The starting design is a 72-residue minibinder that lays a four-stranded sheet and a long loop against a DUF4265 domain-containing protein from unclassified Massilia. All structures and effects on binding are computed with a model, not measured.

Target sequence: MEQVKIVFESEEGVENLWATPVADGFVLDNYPFYLKGVNFGDLVAARSLAPGCYAYERTLAKSPHSCYRVFYERMQLARAEALLASLRAIGCAFERSPMEKHELVALHIPDTVSADAAWAILETGLDEGTWQVQEGEDRHPCLQEGQD

Starting design: DDDDEFILVILDKDESPRDGIHLEVDKKELDEIVKKLKKSGSNFLVVNVIPIKGNKFEFKAELFKDGKLIKN

Predicted complex (target, then binder):
Amino acid sequence: MEQVKIVFESEEGVENLWATPVADGFVLDNYPFYLKGVNFGDLVAARSLAPGCYAYERTLAKSPHSCYRVFYERMQLARAEALLASLRAIGCAFERSPMEKHELVALHIPDTVSADAAWAILETGLDEGTWQVQEGEDRHPCLQEGQD
Amino acid sequence: DDDDEFILVILDKDESPRDGIHLEVDKKELDEIVKKLKKSGSNFLVVNVIPIKGNKFEFKAELFKDGKLIKN
């Protein structure tokens, strides 16, 4: 199955994502680094710009997955990688964008992974000063009702 | 403030920021490089990394195509 590019250019973010064409639109196949409002697995509508390149129009169906971004100085790499390994161990995945001084990570939290478990690991890095965190899309169910 | 950090993403035509050249720059460096990129008609993304309380952050990003800012 050939993938295409979906171009996002809005006040809420700019980024191109890979997507798989399907009968009703395009299914996003990347973990976004910069965008909000869309995520891996979303079904989107898009208009052709050129062969293999489409302009995002709207989201048709949202996936149940969550995403966060993690940003850390490379001097923290050893500790950050240990925490990322813990996230992978519980079922998360990620894409990395290393830079000279920092690394930016797009974290994918599948709907099958406990949001509390993933957040506990993220919070460990925050508390230790290992990294900074941005919420991308939090789509996991919220257990707001007390079960005392 | 001199703690401000920017990510400058230099793009080929139709290239995604995930695949571009990422440069970490302060404001002085940013202004110098952006001037050159505008003159050459380059595509690039300027990302201001804004620290937030609790070691969180947000991005404020501006896209330039052919050296010109794309505004909404």

The binder's loop between strands 1 and 2 carries R18, which forms salt bridges with target E15 and E95. On strand 2, binder H22 and E24 meet the target loop around M99. On strand 3, binder V47 and V49 rest on target Y34 and F71, respectively. Strand 4 pairs with the backbone of target V133 through binder N55 and F57, and continues to binder L63, which lies against target E9 and V14.

Each round is compared with the template, the best design so far, which is initially the starting design. Substitutions always refer to the binder.

Round 1 combines S16->D, V34->I, G54->K and K60->H, and is predicted to be deleterious. The variant has no reliable placement on the target. Of the four original residues, only S16 in the long loop makes a substantial contact, hydrogen bonding to the backbone of target N16. A negative charge near target E15 may be unwelcome, but no substitution is tested separately.

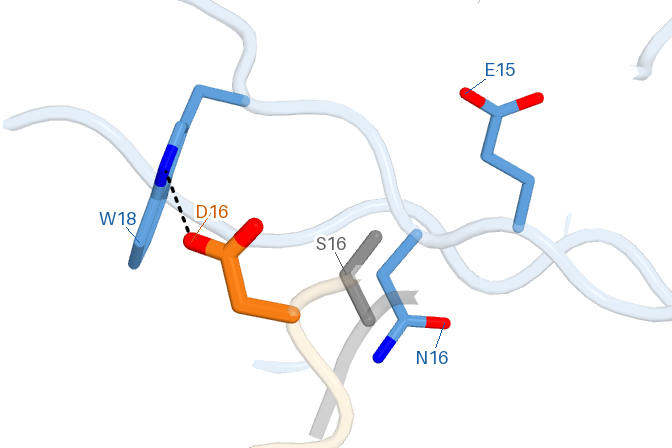
S16->D near target E15, N16 and W18, with the old side chain in gray, the new one in orange and target residues in blue. These views use one predicted model apiece and draw its polar contacts as dashes; the discussion ignores those that don't recur across predictions.

In round 2, S16->D, H22->S, P51->R and F57->W together have a deleterious predicted effect, and the binding mode again becomes uncertain. In the template, H22 hydrogen bonds to target Y34, and F57 lies among target R69, F71 and Q132 to Q134. Serine may be too short for the first role and tryptophan too bulky for the second, although S16->D is shared with round 1 and remains a suspect.

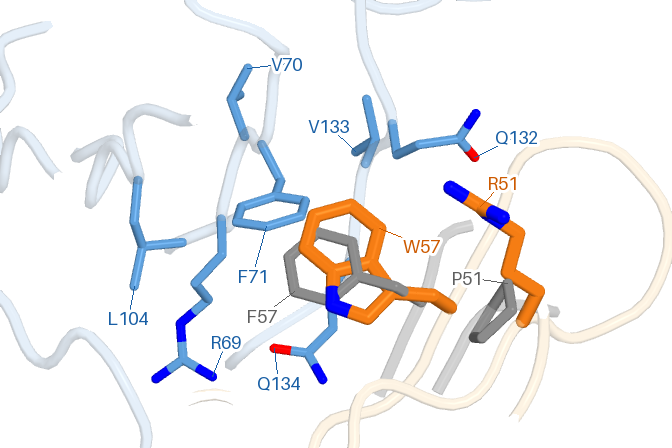
F57->W and P51->R near target R69, F71, L104 and Q132 to Q134.

Round 3 tests E5->Q, which is predicted to be neutral. On strand 1, the glutamate only grazes target H102, and the glutamine brushes target F71, H102 and Q132. Removing a charge this peripheral appears to matter little, and the template is unchanged.

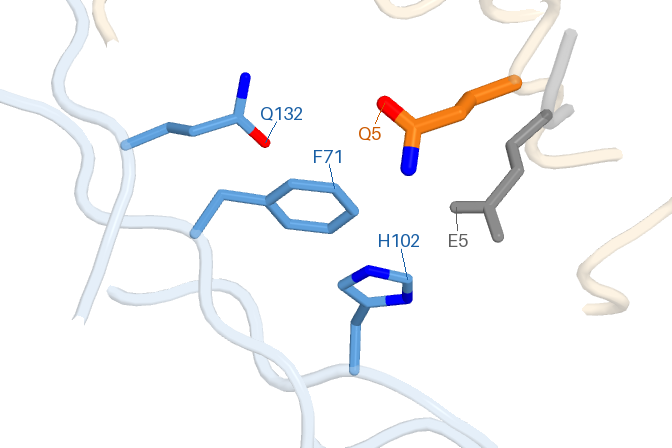
E5->Q near target F71, H102 and Q132.

E24->D, in round 4, is predicted to be beneficial and is carried forward. Aspartate keeps the hydrogen bonds to the backbone of target K101 and H102 and to the H102 side chain. It loses the bond to the backbone of target E100 and sits near that residue's negative charge. Elsewhere, binder H22 gains a hydrogen bond to target S97, and binder F59 reaches target Q134. The shorter side chain may hold the target loop while letting the sheet settle closer.

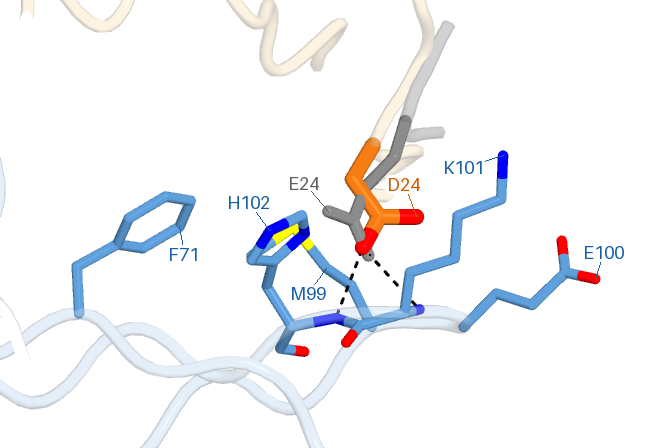
E24->D beside target M99, E100, K101 and H102.

Round 5 introduces E29->D, L45->M, E58->A and L63->Y, a set predicted to be beneficial that becomes the template. Where L63 touched only target V14 in the previous template, tyrosine spreads over target E9, E12, G13 and V14. Methionine at 45 shifts that position's contact from target V14 to G13, and helix position 29 stays off the interface. Alanine at 58 gives up a salt bridge to target K36 and a hydrogen bond to target Q134, while binder D26 gains a salt bridge to target K101. The broad aromatic contact is a plausible source of the gain, though it is not isolated.

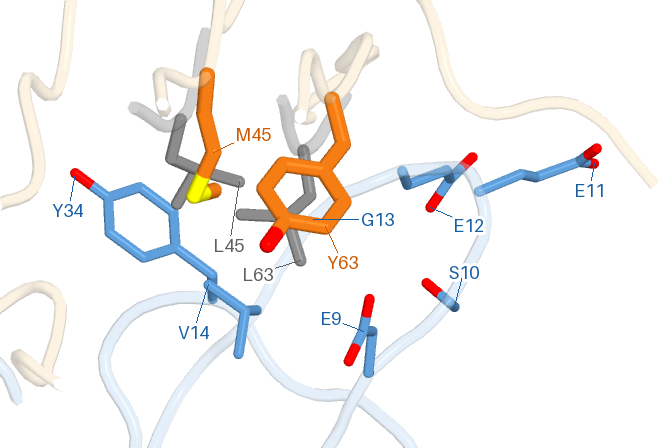
L63->Y and L45->M near target E9 to V14 and Y34.

For round 6, E5->K, P17->A and K56->R are predicted to be strongly beneficial, and all three enter the template. Proline at 17 lay against target E15. Alanine forms a backbone hydrogen bond with target V14 and contacts target Y34, perhaps because it restores the amide hydrogen that proline lacks. Its binder neighbors also gain contacts, S16 with target V14 and R18 with target E15 and L17. On strand 4, arginine at 56 lies against target W119 and V133 and makes a backbone hydrogen bond to target Q132, where lysine made only glancing contact. Position 5 stays against target H102. The loop and strand 4 may both contribute.

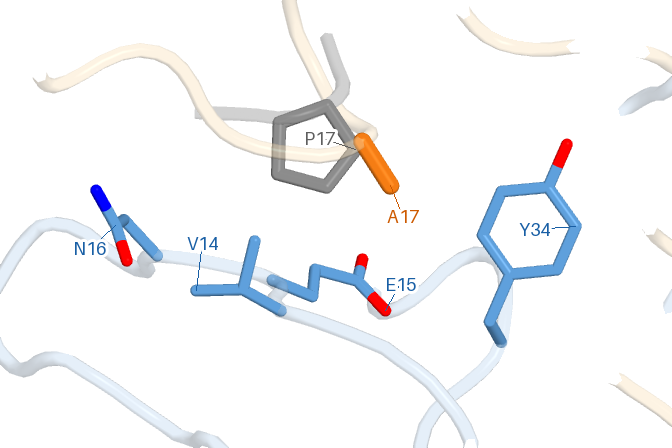
P17->A near target V14, E15, N16 and Y34.

Round 7, with L11->F, R18->I and F59->L, is predicted to be strongly deleterious and yields no dependable complex. Isoleucine cannot reproduce the salt bridges of R18 or its side-chain hydrogen bonding. Leucine offers less surface than F59 to target Y34, L104 and Q134, and position 11 gains bulk beside target V14. The lost charge is a likely cause, but the three effects cannot be separated.

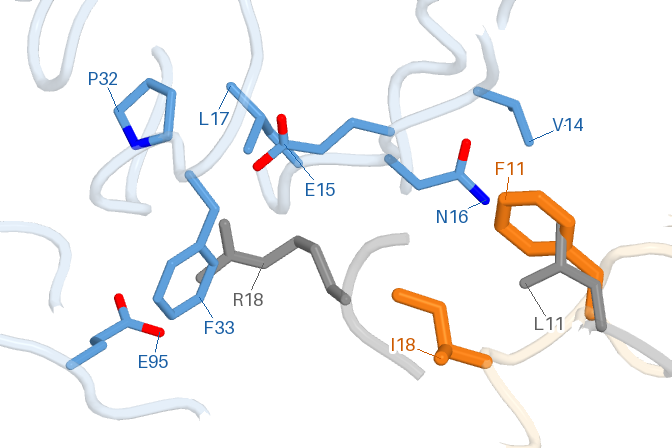
R18->I and L11->F, laid onto the template's pose, near target V14 to L17, F33 and E95.

The prediction for round 8, comprising E15->L, Y63->F, I70->E and K71->E, is strongly deleterious. Phenylalanine at 63 keeps only the contact with target V14, losing those with target E9, E12 and G13 and a backbone hydrogen bond to target E11. The glutamates at 70 and 71 leave target E11, which suggests that this acidic loop repels them. Leucine at 15 gains a backbone hydrogen bond to target N16, but binder S16 loses its own.

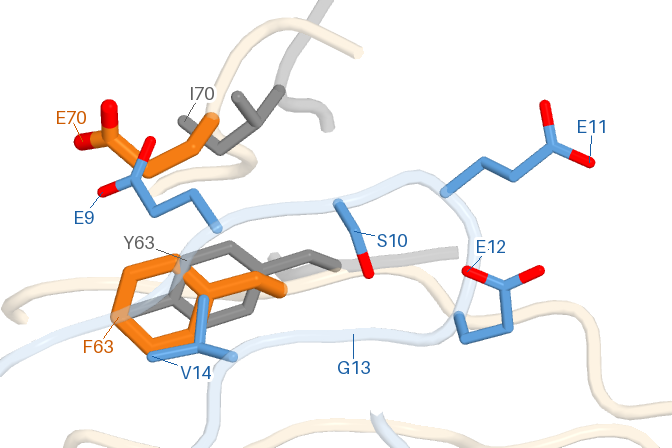
Y63->F and I70->E near target E9 to V14.

In round 9, K5->S, D26->N, E62->S and I70->V are predicted to be neutral and are not retained. Serine at 5 loosens the contact with target H102, and asparagine at 26 loses a marginal one with target K101. Position 62 still skims target E11 and E12, and valine at 70 still touches target E11. These rim positions appear tolerant, and the lysine gained in round 6 seems dispensable.

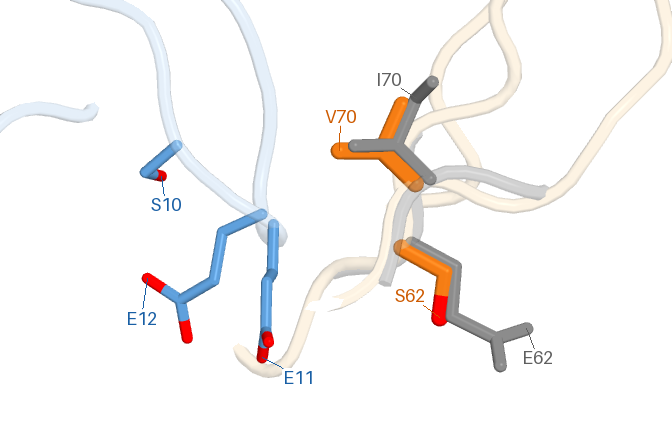
I70->V and E62->S near target S10, E11 and E12.

Round 10 isolates I70->V, with a neutral predicted effect. Both branched side chains rest on target E11, so the extra carbon of isoleucine seems to add little. The template keeps I70.

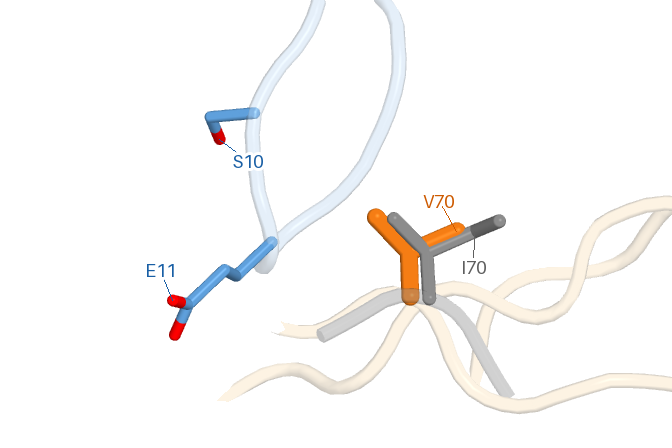
I70->V beside target S10 and E11.

V47->I, in round 11, is predicted to be neutral as well and is not adopted. Either residue lies against the ring of target Y34, which apparently leaves room for an added methyl group without rewarding it.

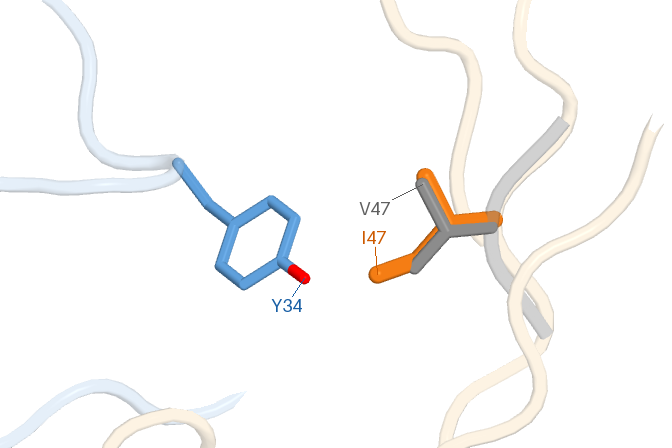
V47->I beside target Y34.

Round 12 brings together L11->Y, D24->E, R56->K and Y63->L, and is predicted to be strongly deleterious. Three of these reverse earlier changes. Lysine at 56 loses target W119 and the hydrogen bond to target Q132, and leucine at 63 loses target E12, G13 and the backbone bond to target E11. Glutamate at 24 keeps the same partners as aspartate. Tyrosine at 11 adds a hydrogen bond to the backbone of target V14, which evidently does not offset the rest.

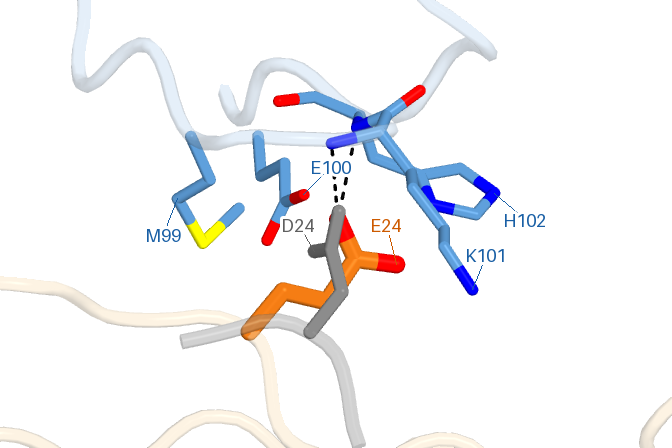
D24->E beside target M99 to H102.

Round 13 applies R18->A, H22->D and R56->K, with a strongly deleterious predicted result. Alanine at 18 makes no lasting contact, so both salt bridges and the hydrogen bond to the backbone of target Y31 disappear. Binder S16 also loses its hold, and lysine at 56 only brushes its partners. Aspartate at 22 gains hydrogen bonds to the target loop from E100 to H102, though close to the like charge of E100. The loss of two well-connected arginines probably outweighs these new bonds.

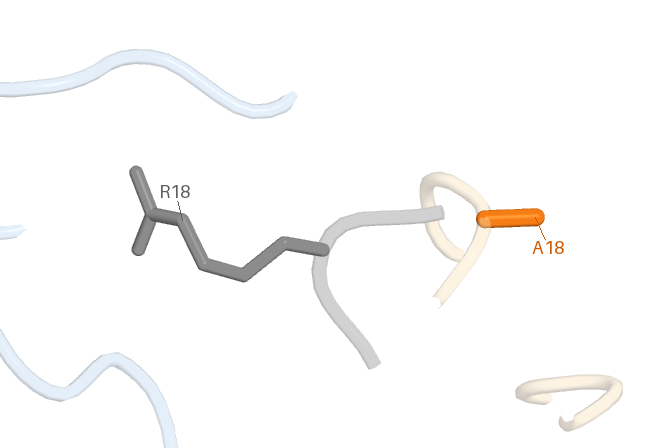
R18->A, with the old binder laid onto the new pose and no target residue near enough to be drawn.

V47->L, F57->H and E62->Y, in round 14, are predicted to be strongly deleterious. Histidine at 57 preserves the backbone pairing with target V133 but no longer contacts target R69 or F71, and binder R56 loses its hydrogen bond to target Q132. Leucine at 47 remains on target Y34, and position 62 remains peripheral. The smaller, more polar ring at 57 is the likeliest explanation.

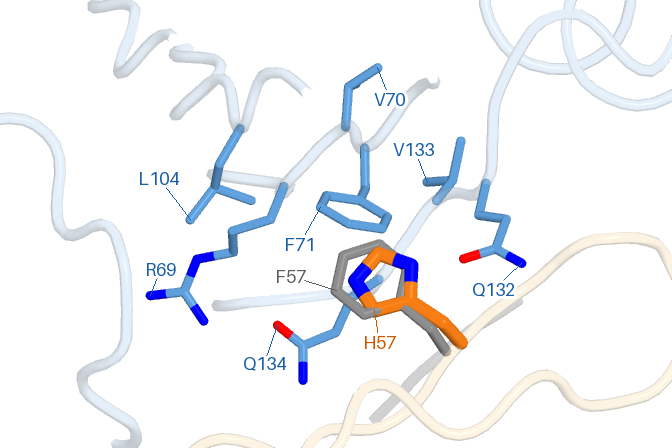
F57->H near target R69, F71, L104 and Q132 to Q134.

In round 15, the combination of S16->D, D24->E and Y63->T is predicted to be strongly deleterious. Aspartate at 16 trades contacts with target V14 and E15 for a salt bridge to target K5, and glutamate at 24 adds a hydrogen bond to the backbone of target E100. Threonine at 63 touches only target V14. As in rounds 8 and 12, reduced coverage of the target's E9 to V14 segment may contribute.

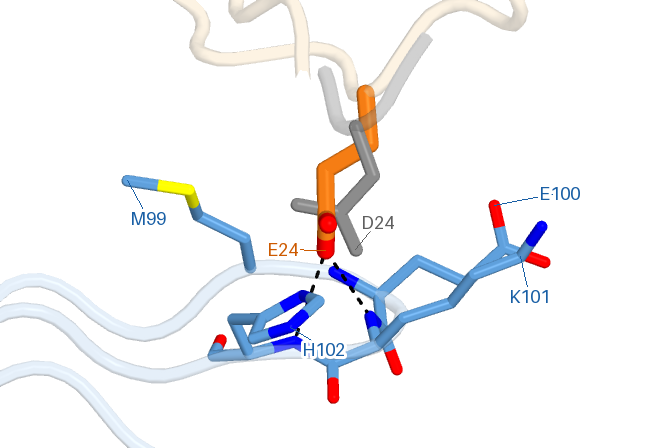
D24->E near target M99, E100, K101 and H102.

Round 16 tests R18->F, M45->L, F57->Y and K71->R. The set is predicted to be strongly deleterious, and its position on the target is unresolved. Phenylalanine at 18 has no charge to offer target E15 and E95, and tyrosine at 57 adds a hydroxyl to a closely surrounded ring. Either could be responsible, while positions 45 and 71 have much less contact to lose.

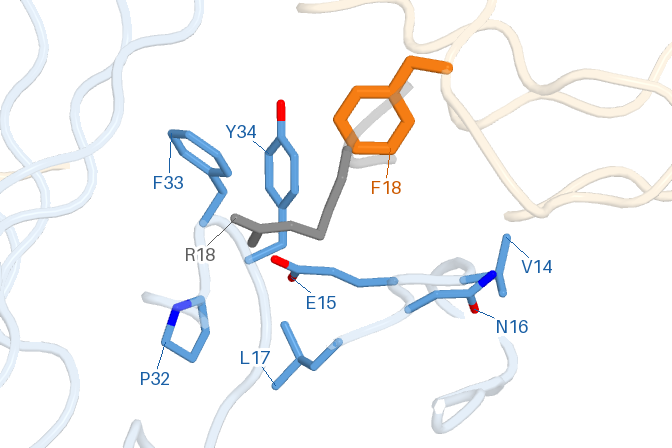
R18->F, laid onto the template's pose, near target V14 to L17 and P32 to Y34.

V49->S, the only substitution in round 17, is predicted to be strongly deleterious and leaves no well-defined complex. Valine rests on target F71, a ring that binder F57 also contacts. A small polar residue probably breaks up this hydrophobic cluster, and it may also weaken strand 3, since serine favors sheet structure less than valine does.

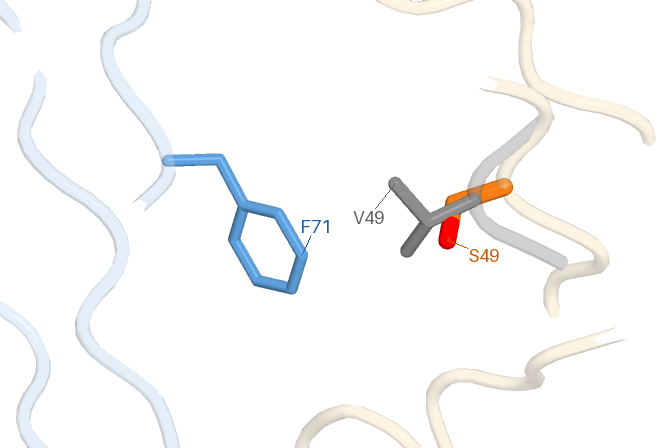
V49->S, laid onto the template's pose, beside target F71.

Round 18 tests R18->Y alone, and the predicted effect is strongly deleterious. No credible binding mode remains, so replacing this one residue is enough to disrupt the modelled complex. Together with the isoleucine, alanine and phenylalanine variants, this suggests that the site needs a long, positively charged side chain between target E15 and E95.

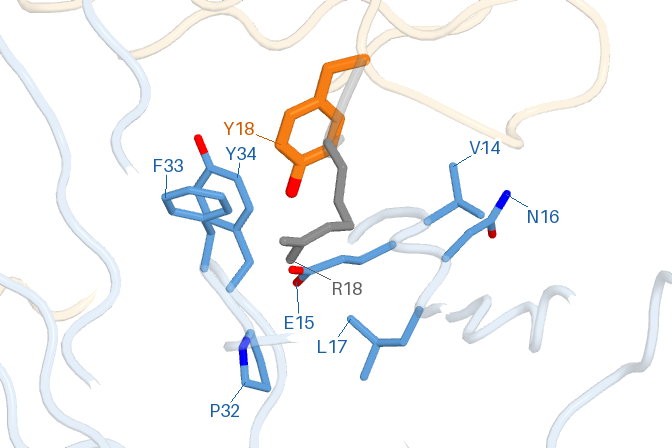
R18->Y, laid onto the template's pose, near target V14 to L17 and P32 to Y34.

In round 19, H22->N, D24->Q and M45->N are predicted to be strongly deleterious. Asparagine at 22 gains a hydrogen bond to target S97, and asparagine at 45 gains one to the backbone of target V14. Glutamine at 24 keeps the hydrogen bonds of aspartate but loses its charge and its contact with target M99. Binder S16 also detaches from target V14 to N16. These shifts only partly explain an effect of this size.

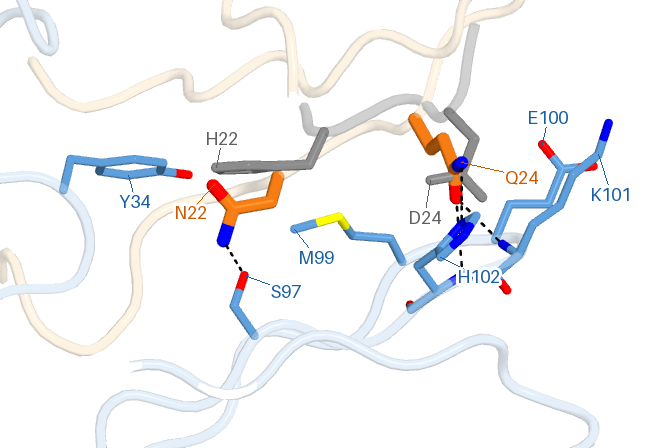
D24->Q and H22->N near target Y34, S97 and M99 to H102.

The best design is the template from round 6, which carries E5->K, P17->A, E24->D, E29->D, L45->M, K56->R, E58->A and L63->Y. Its interface is modelled with confidence, and it is predicted to bind far better than the starting design.

Final design: DDDDKFILVILDKDESARDGIHLDVDKKDLDEIVKKLKKSGSNFMVVNVIPIKGNRFAFKAEYFKDGKLIKN

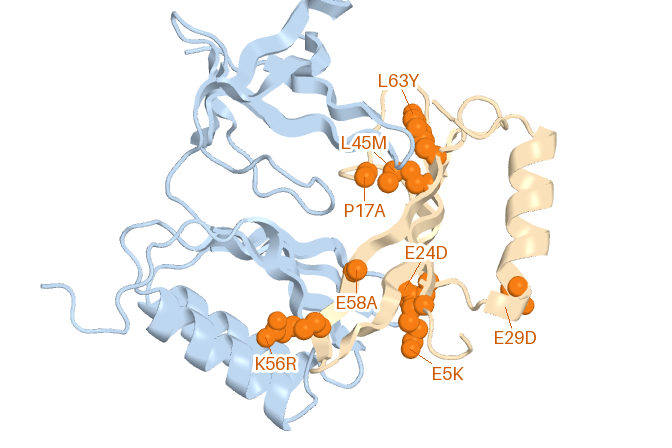
The final complex, with the target in pale blue, the binder in pale orange and side chains that differ from the start as orange spheres.

For this target, the predictions favor an arginine at binder position 18 to bridge target E15 and E95, a hydrophobic residue such as valine at 49 against target F71, and aspartate over glutamate at 24 against the target's M99 to H102 loop. Each is supported by a single substitution. Combined substitutions also point to phenylalanine at 57 beside target R69 and F71, arginine at 56 against target W119, tyrosine at 63 across target E9 to V14, and alanine at 17 for backbone pairing with target V14. Binder positions 5, 47 and 70 tolerate modest changes, with valine or isoleucine suiting the last two.

The predictions argue against uncharged residues at 18, a small polar residue at 49 and, less certainly, aspartate at 16 or acidic residues at 70 and 71 near target E11. Added hydrogen bonds at the edges do not appear to compensate for losing the main charged and aromatic contacts.